A serine sits in a loop on our target, a DUF306 domain-containing protein, and both chains of an antibody Fv close around it. What should a binder offer this residue and its neighbours?

The target sequence: MAGNPSLQTTYRQGTHQKVAFTGTAGTIANGFGAQTKTVRVIVTAAACVKIANSPTATTSDMYMAANLPEYFTVTPGQKVSAVQISAGGDLHVTEMDQ

The starting design: VH: QVQLVQSGAEVKKPGASVKVSCKAFGYTDTDYVYHWVRQAPGQGLEWVGWIIFKRGITNYAQKFQGRVTMTRDTSISTAYMELSRLRSDDTAVYYCARQPVGQDDDIIWGQGTMVTVSS VL: DIQMTQSPSSVSASVGDRVTIACRASESIRKNLNWYQQRPGKAPQLLIYASSKLASGVPSRFSGSGSGTDFTLTINSLQPEDFATYYCQQKLSDPLTFGGGTKLEIK

This is the structural model for those sequences.
């Protein structure tokens, strides 16, 4: 029999940020909020992506396919940066609220 | 100074496969994207896909997904495109073109490979 | 997919003329546009990248402009070697689509 009602395991869409990337890395302007543990990341063109406190993506960083959303565990204050492979695009980052 | 040399012309029957090579001359540490682009006789340019030479990662236009395979051999600086289940409308000149990963301005093209598909 | 439309499909001009070729994207590509020249029987060659930047070795009589959806290639003072087909290509997202081409012929 259940004790407390369990916390809801689904996430709500939180803050969204978008930044363009080219051969020069694009980095979102604001770090993640204090309650954010998961982010959804998508790029509109294939890119190399870095998640860190002060990231500048390089072409040796994590590959991300175009238009395929991926989810990452993050810590507060981190940002995401992307740099192009062959074509520029947009980096979309959505904080997933619990 | 760097040249891309492609394999010679091919004549194939419908249903066959073709593998075109693109060899780079000149040493470099730089990673490159190799694009494959085709041009049917009297027609414009059509992007087939790309491969990241050192990492081996590929991306294909949806039209060719399931019929095209792009590979490379790093020891001989050669990229490959294989197209299977050939049809007459695959008759075209197939070009490789390469650019440094992350850059827009240093794109060089191979001379092209004519692939003719006829019964 | 982003559609690229070139106009005109062909143009006749004389040596010394100024020619402008248009390219339109079906949605904003910002400045992610390349121009290529293809002489008969030859592979394409890069002329312009990032809408307006000349590739290495390209004569200054070539220029590009535009942002968003509307782009132009301008050739000042045409030379005999400029009679070729010109293609635009969007570089914003895969598949990297080309315009239909503009054939520049001697008048």
């Amino acid at each position: 029999m259940a004790g407390n009602p369990s916390l809801q395991t689904t996430y709500r869409q939180g803050t969204h940020q978008k930044v363009a990337f080219t051969g020069t890395a694009g980095t979102i302007a604001n770090g993640f909020g204090a309650q954010t543990k998961t982010v959804r990341v998508i790029v509109t063109a294939a890119a190399c992506v870095k998640i860190a406190n002060s990231p500048t993506a390089t072409t040796s960083d994590m590959y991300m396919a175009a238009n395929l959303p991926e989810y990452f565990t993050v810590t507060p204050g981190q940002k995401v940066s992307a740099v192009q492979i062959s074509a520029g695009g947009d980096l979309h980052v959505t904080e997933m609220d619990q | 100074q760097v040249q891309l040399v492609q394999s010679g012309a091919e004549v194939k029957k419908p249903g066959a496969s073709v593998k075109v090579s693109c060899k780079a001359f000149g040493y470099t540490d730089t990673d490159y994207v190799y694009h494959w682009v085709r041009q049917a006789p009297g027609q414009g340019l059509e992007w087939v896909g790309w491969i990241i030479f050192k990492r081996g990662i590929t991306n294909y236009a949806q039209k060719f997904q399931g019929r095209v395979t792009m590979t490379r051999d790093t020891s001989i600086s050669t990229a490959y495109m294989e197209l299977s289940r050939l049809r007459s409308d695959d008759t075209a000149v197939y070009y490789c073109a390469r650019q440094p990963v992350g850059q827009d301005d240093d794109i060089i093209w191979g001379q092209g490979t004519m692939v003719t598909v006829s019964s | 997919d982003i559609q690229m439309t070139q106009s005109p499909s062909s143009v006749s001009a004389s040596v010394g003329d100024r020619v402008t070729i248009a390219c339109r994207a079906s949605e904003s590509i910002r400045k992610n546009l390349n121009w290529y020249q293809q002489r008969p029987g030859k592979a394409p060659q890069l002329l312009i990248y990032a809408s307006s930047k000349l590739a290495s070795g390209v004569p200054s009589r070539f220029s590009g402009s535009g942002s968003g959806t509307d782009f132009t290639l301008t050739i000042n003072s045409l030379q005999p070697e400029d009679f070729a087909t010109y293609y635009c290509q969007q570089k914003l997202s895969d598949p990297l689509t080309f315009g239909g081409g503009t054939k520049l012929e001697i008048k």

Binder residues carry a VH or VL label and are numbered sequentially along each chain; unlabelled residues belong to the target. Our serine is S86, in a stretch running from Q84 to D90. The site also takes in A45, A46 and the segment from T59 to Y63. Every structure and binding effect here is computed, and none is measured. Each variant is made from, and compared with, the best design so far, which we call the parent.

Problem: For the VH R55T variant, in which direction does binding change, if any?

Solution: Downward; predicted binding deteriorates. VH R55, in CDR-H2, donates a hydrogen bond to the backbone of D61. Threonine is probably too short to reach, though the variant cannot be placed reliably enough to check.

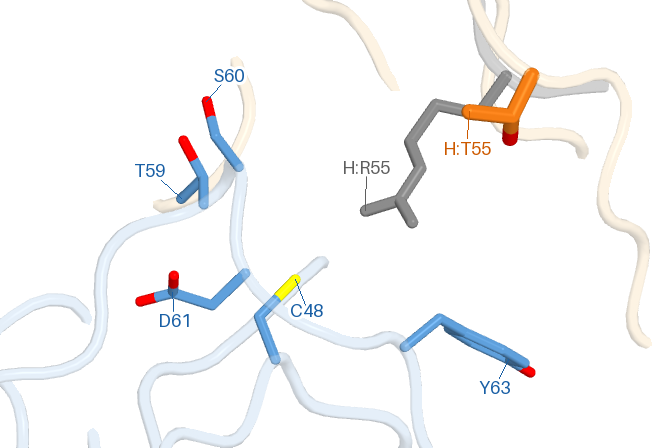
VH R55T overlaid on the parent's pose near T59, D61 and Y63, with the old side chain gray, the new one orange and target residues blue. These views use one predicted model apiece and draw its polar contacts as dashes; the description keeps to bonds found in a majority of the models.

Problem: Can you tell me how binding shifts, if at all, with VL N32L and VL L96P?

Solution: It is predicted to shift upward, and this variant becomes the parent. In CDR-L1, VL N32 only grazes G88, whereas leucine packs against it. Glycine leaves its backbone exposed, offering a surface that a nonpolar side chain can cover. In CDR-L3, VL L96P gives up faint contact with S86 and A87. The new packing is a plausible cause, but neither swap is tested alone.

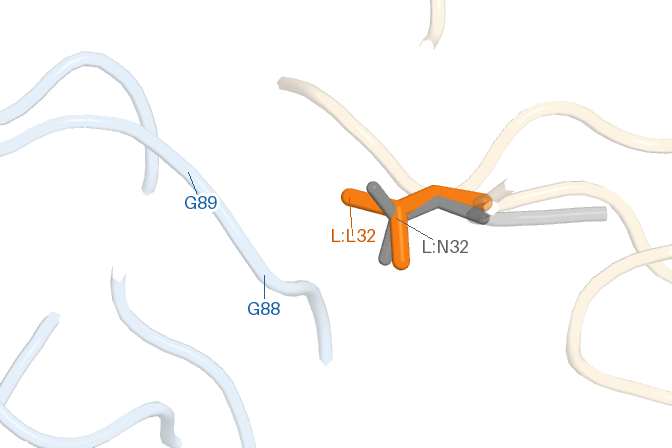
VL N32L beside target residues G88 and G89.

Problem: Are VH R55K and VH I57V together expected to increase affinity?

Solution: No; a decrease is expected. The lysine bonds to the backbone of T59 instead of D61, while the valine, like the isoleucine before it, rests against Y63. New contacts from VL R30 to A20 and VL L92 to G89 do not compensate. Losing the D61 bond may be the cost, as may the smaller side chain against Y63.

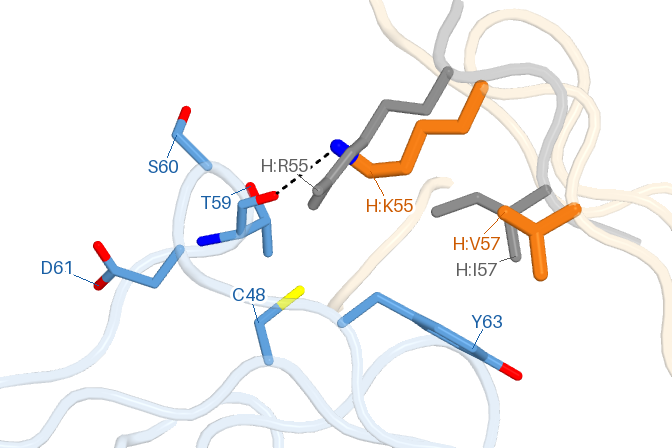
VH R55K and VH I57V with target residues T59, D61 and Y63.

Problem: Suppose you could order VH R55S with VH I57M. Does it bind better or worse than the parent?

Solution: Worse; computed binding drops. Methionine keeps the contact with Y63, and VL R30 again picks up A20, but serine makes no lasting contact. Every replacement of VH R55 has now fared worse, suggesting that arginine's reach to the D61 backbone matters.

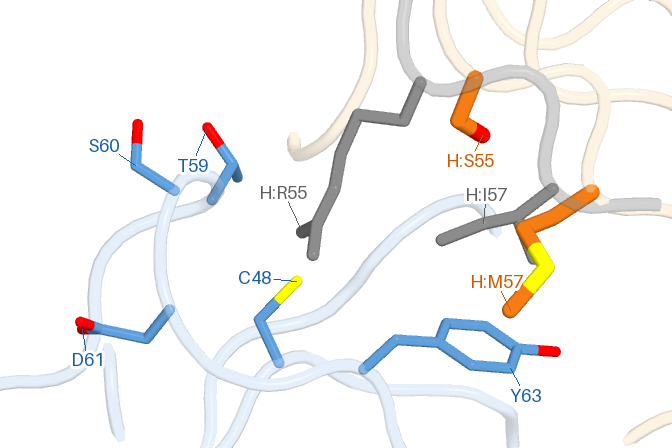
VH R55S and VH I57M near target residues T59, D61 and Y63.

Problem: Which way, if either, does binding move with VL R30S and VL K91W?

Solution: Downward, by prediction. Serine forfeits the salt bridge from VL R30 to D90 and its hydrogen bond to the G89 backbone. In CDR-L3, tryptophan keeps the main-chain bond to G88 and leans on A87, but loses the lysine's bond to the S86 backbone. Meanwhile, S86 trades its hydrogen bond with VH W50 for bonds with VH H35 and VH Q99. Either swap could account for the decline.

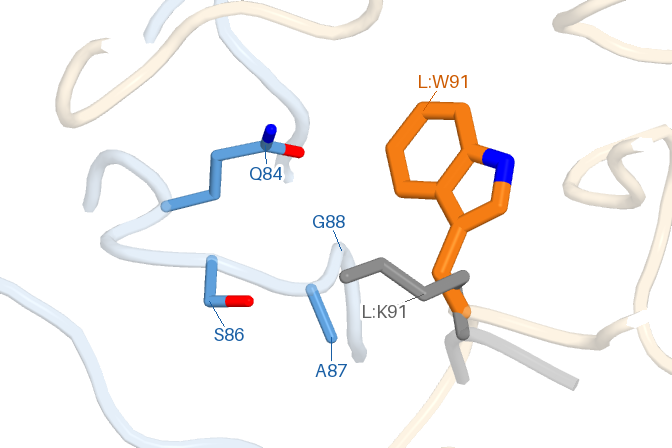
VL K91W beside target residues S86, A87 and G88.

Problem: How does binding shift, if at all, with VH V101Y?

Solution: Modelled binding shifts downward. VH V101, in CDR-H3, nestles against T59 and I85. Tyrosine keeps those contacts and adds a hydrogen bond to the T59 backbone, so the contacts do not explain the loss. Perhaps the ring is too bulky to sit comfortably.

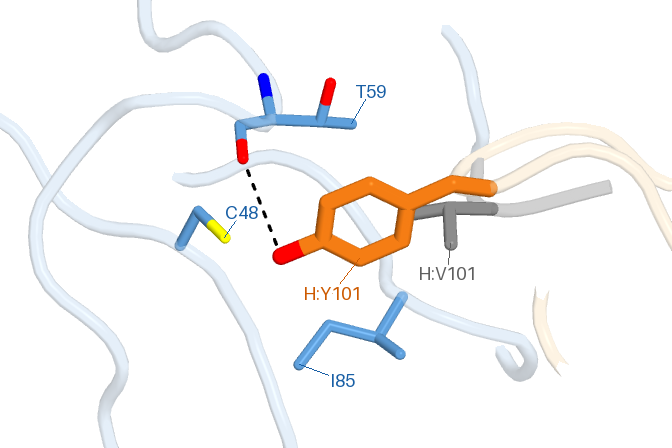
VH V101Y with target residues C48, T59 and I85.

Problem: Should we expect VH Q103T with VL P96G to increase affinity?

Solution: Yes, an increase is expected, and both swaps pass into the parent. VH Q103 brushes Q84 and I85, threonine brushes only Q84, and neither residue at VL 96 holds a contact. The larger changes lie nearby: VH H35 takes over a hydrogen bond to S86 from VH W50, which now packs against that serine, and VH I52 replaces VH W50 against Y63. The benefit may therefore be indirect, through how the loops settle.

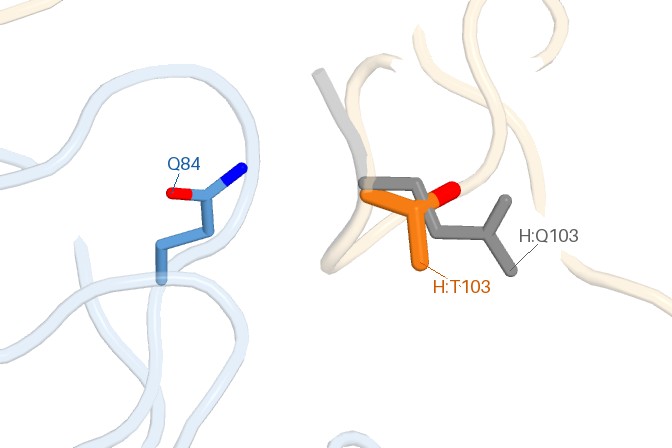
VH Q103T beside target residue Q84.

Problem: You are offered VH G102L with VL R30F. Is it better or worse than the parent?

Solution: Far worse; predicted binding drops sharply, and no dependable pose emerges. In the parent, VH G102 bonds backbone to backbone with I85, a close approach that may leave no room for leucine. Phenylalanine, being uncharged, cannot replace the salt bridge from VL R30 to D90. We cannot say which costs more.

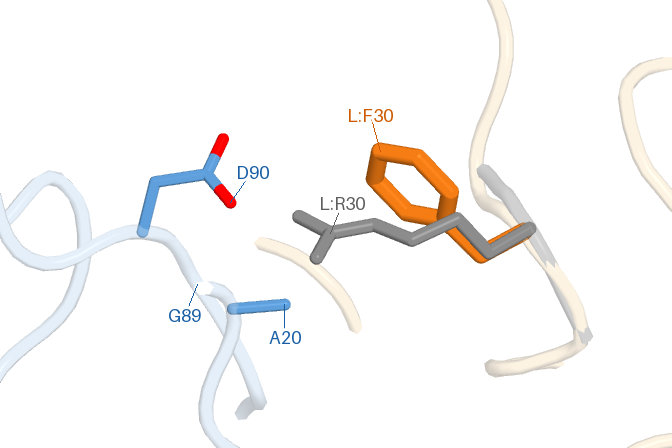
VL R30F overlaid on the parent's pose near target residues A20, G89 and D90.

Problem: For VH T103S with VH D104N, what is the direction of any change?

Solution: Downward; computed binding deteriorates. Locally, little happens: the new serine skims Q84 and I85, and asparagine keeps the aspartate's hydrogen bond to Q84. But the S86 side chain loses its bonds to VH H35 and VH Q99, while VH W50 reverts from packing against it to hydrogen bonding. That disturbance may explain the result.

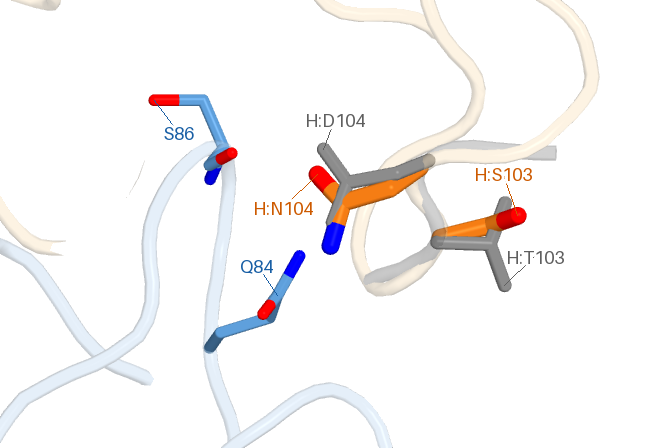
VH T103S and VH D104N with target residues Q84 and S86.

Problem: Can you say how binding responds to VL K91G with VL D94A?

Solution: It is predicted to fall steeply, and the variant's placement is uncertain. In this parent, VL K91 bonds to both the backbone and the hydroxyl of S86, and through its own backbone to G88. VL D94 only grazes S86 and A87. Losing the lysine side chain is the likelier cause, although the pairing leaves that unproven.

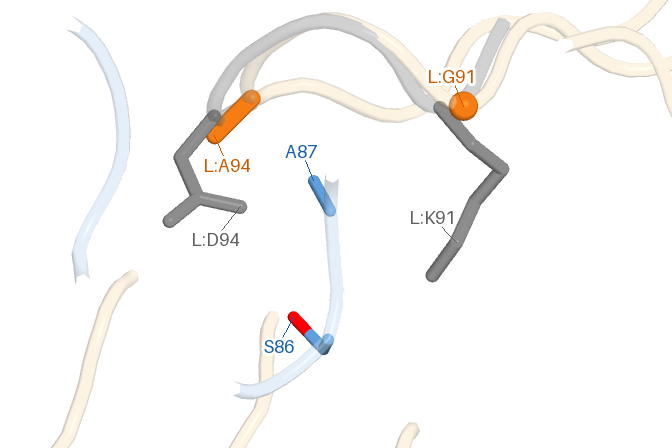
VL K91G and VL D94A near target residues S86 and A87.

Problem: Is VH I57F with VL S93A expected to raise affinity?

Solution: No; essentially no change is expected, and the parent stays. Phenylalanine lies against Y63 as isoleucine does. Alanine keeps the serine's glancing contacts with A87 and G88 and adds equally faint ones with T44 and A45. Both positions seem to allow some variation, unless opposing effects cancel.

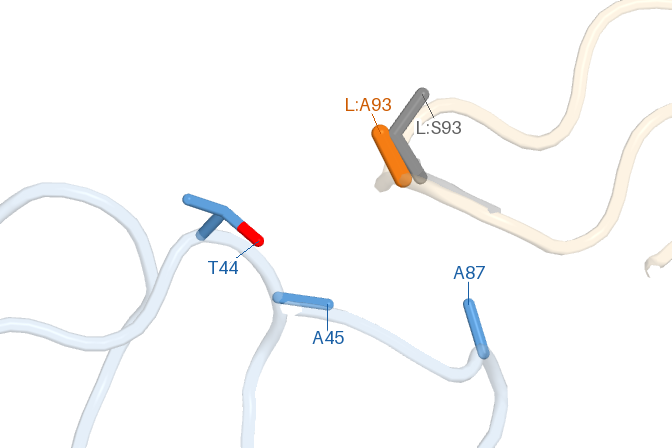
VL S93A with target residues T44, A45 and A87.

Problem: If you order VH W50Q with VL R30L, do you get better or worse binding?

Solution: Much worse, by prediction, with no trustworthy pose to inspect. In the parent, the broad ring of VH W50 covers A46 and S86, a job glutamine is unlikely to match. Leucine also removes the charge that VL R30 presents to D90. Both losses may contribute.

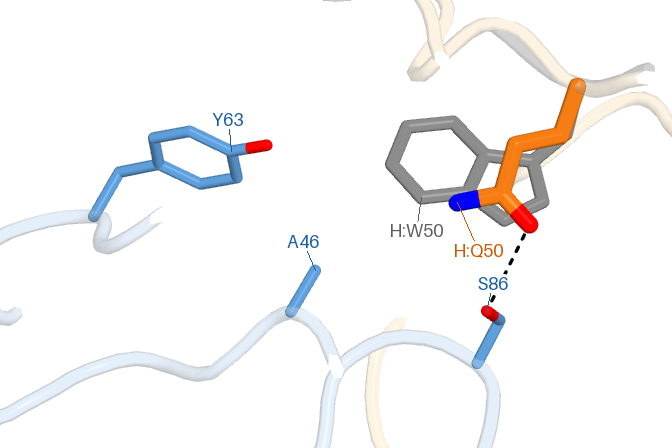
VH W50Q among target residues A46, Y63 and S86.

Problem: In which direction, if any, do VH D104N and VL L92R take binding?

Solution: Downward; modelled binding weakens. VL L92 has only light contact with A45 and with A87 through G89, whereas arginine forms a salt bridge with D90. However, VL R30 now lies near the like-charged target residue K18. Asparagine still bonds to Q84, but S86 again loses its side-chain bonds to VH H35 and VH Q99 and its packing with VH W50. That repetition casts suspicion on VH D104N without isolating it.

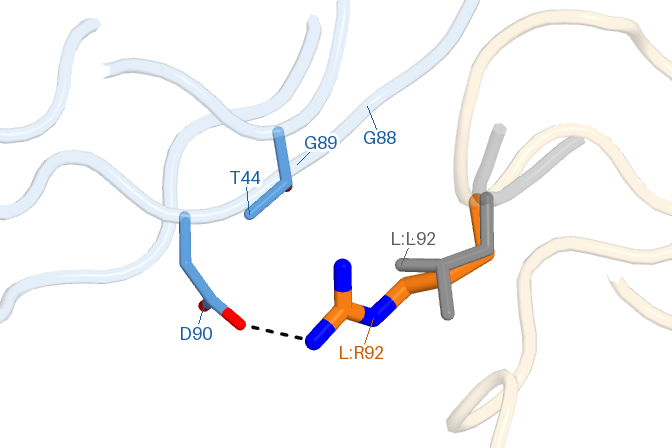
VL L92R beside target residues G88, G89 and D90.

Problem: What shift, if any, comes with VL P95Q?

Solution: Predicted binding shifts upward, making this the parent. Neither proline nor glutamine holds a contact with the target. Next door, however, VL D94 now packs against A45 and hydrogen bonds to the A46 backbone. Proline restricts the main chain, so removing it plausibly lets CDR-L3 bring that neighbour into place.

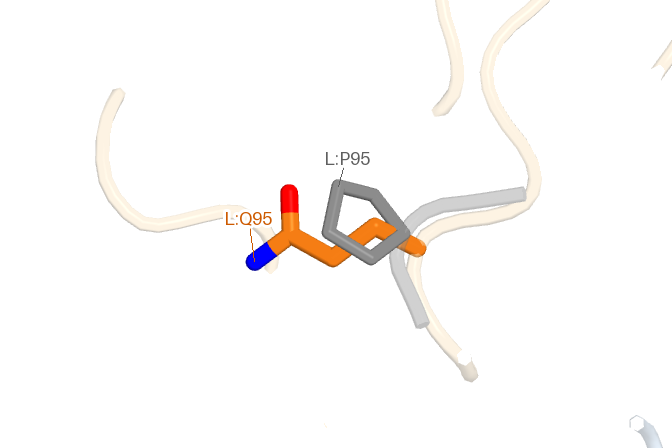
VL P95Q, with no target residue near enough to be drawn.

Problem: Would you expect VL K91H to increase affinity?

Solution: No; a decrease is expected. Histidine preserves the bonds to the S86 and G88 backbones, and VL L32 gains contact with T22, but the lysine's bond to the S86 hydroxyl disappears. A long, flexible amine seems better able to serve both parts of the serine, which also fits the tryptophan and glycine variants.

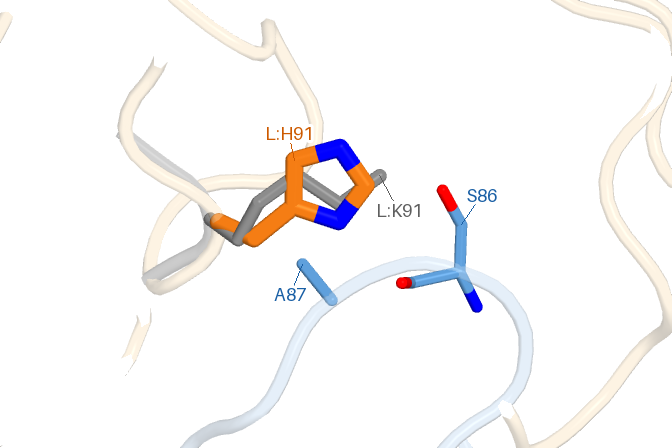
VL K91H beside target residues S86 and A87.

The best design overall carries VH Q103T, VL N32L, VL P95Q and VL L96G, the last reached by way of proline. It is predicted to bind far better than the start, and its interface is modelled with confidence.

The final design: VH: QVQLVQSGAEVKKPGASVKVSCKAFGYTDTDYVYHWVRQAPGQGLEWVGWIIFKRGITNYAQKFQGRVTMTRDTSISTAYMELSRLRSDDTAVYYCARQPVGTDDDIIWGQGTMVTVSS VL: DIQMTQSPSSVSASVGDRVTIACRASESIRKLLNWYQQRPGKAPQLLIYASSKLASGVPSRFSGSGSGTDFTLTINSLQPEDFATYYCQQKLSDQGTFGGGTKLEIK

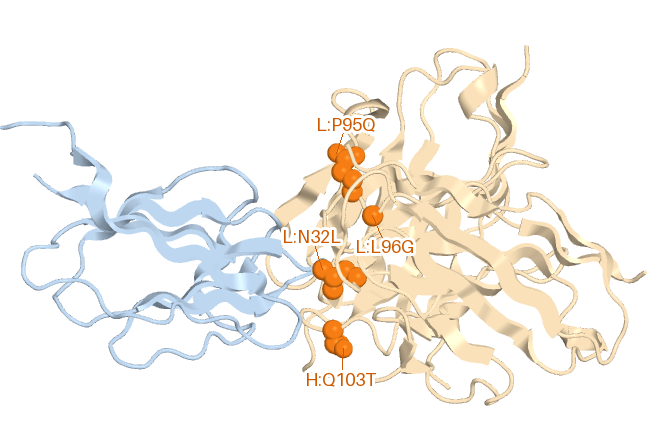
The whole final complex, with the target pale blue, the binder pale orange and side chains that differ from the start as orange spheres.

So what does this target want? The predictions favor surrounding S86 with hydrogen-bonding partners, namely VH H35, VH Q99 and VL K91, with the ring of VH W50 packed alongside. They favor compact nonpolar residues around I85 (VH V33, VH I52 and VH V101), glycine at VH 102 for the backbone bond, and aspartate at VH 104 facing Q84. Hydrophobic side chains suit VH 57 against Y63 and VL 32 against G88. Arginines are preferred at VH 55, reaching the T59 and D61 backbones, and at VL 30, pairing with D90, though the latter is only ever swapped alongside another residue.

The predictions disfavor shortening those arginines, replacing VL K91 or adding bulk at VH 101 and probably VH 102, and an extra hydrogen bond or salt bridge is no guarantee of a gain. They favor keeping the main contacts while adjusting loop residues that scarcely meet the target, as at VL 95, where the swap appears to bring VL D94 onto A45 and A46.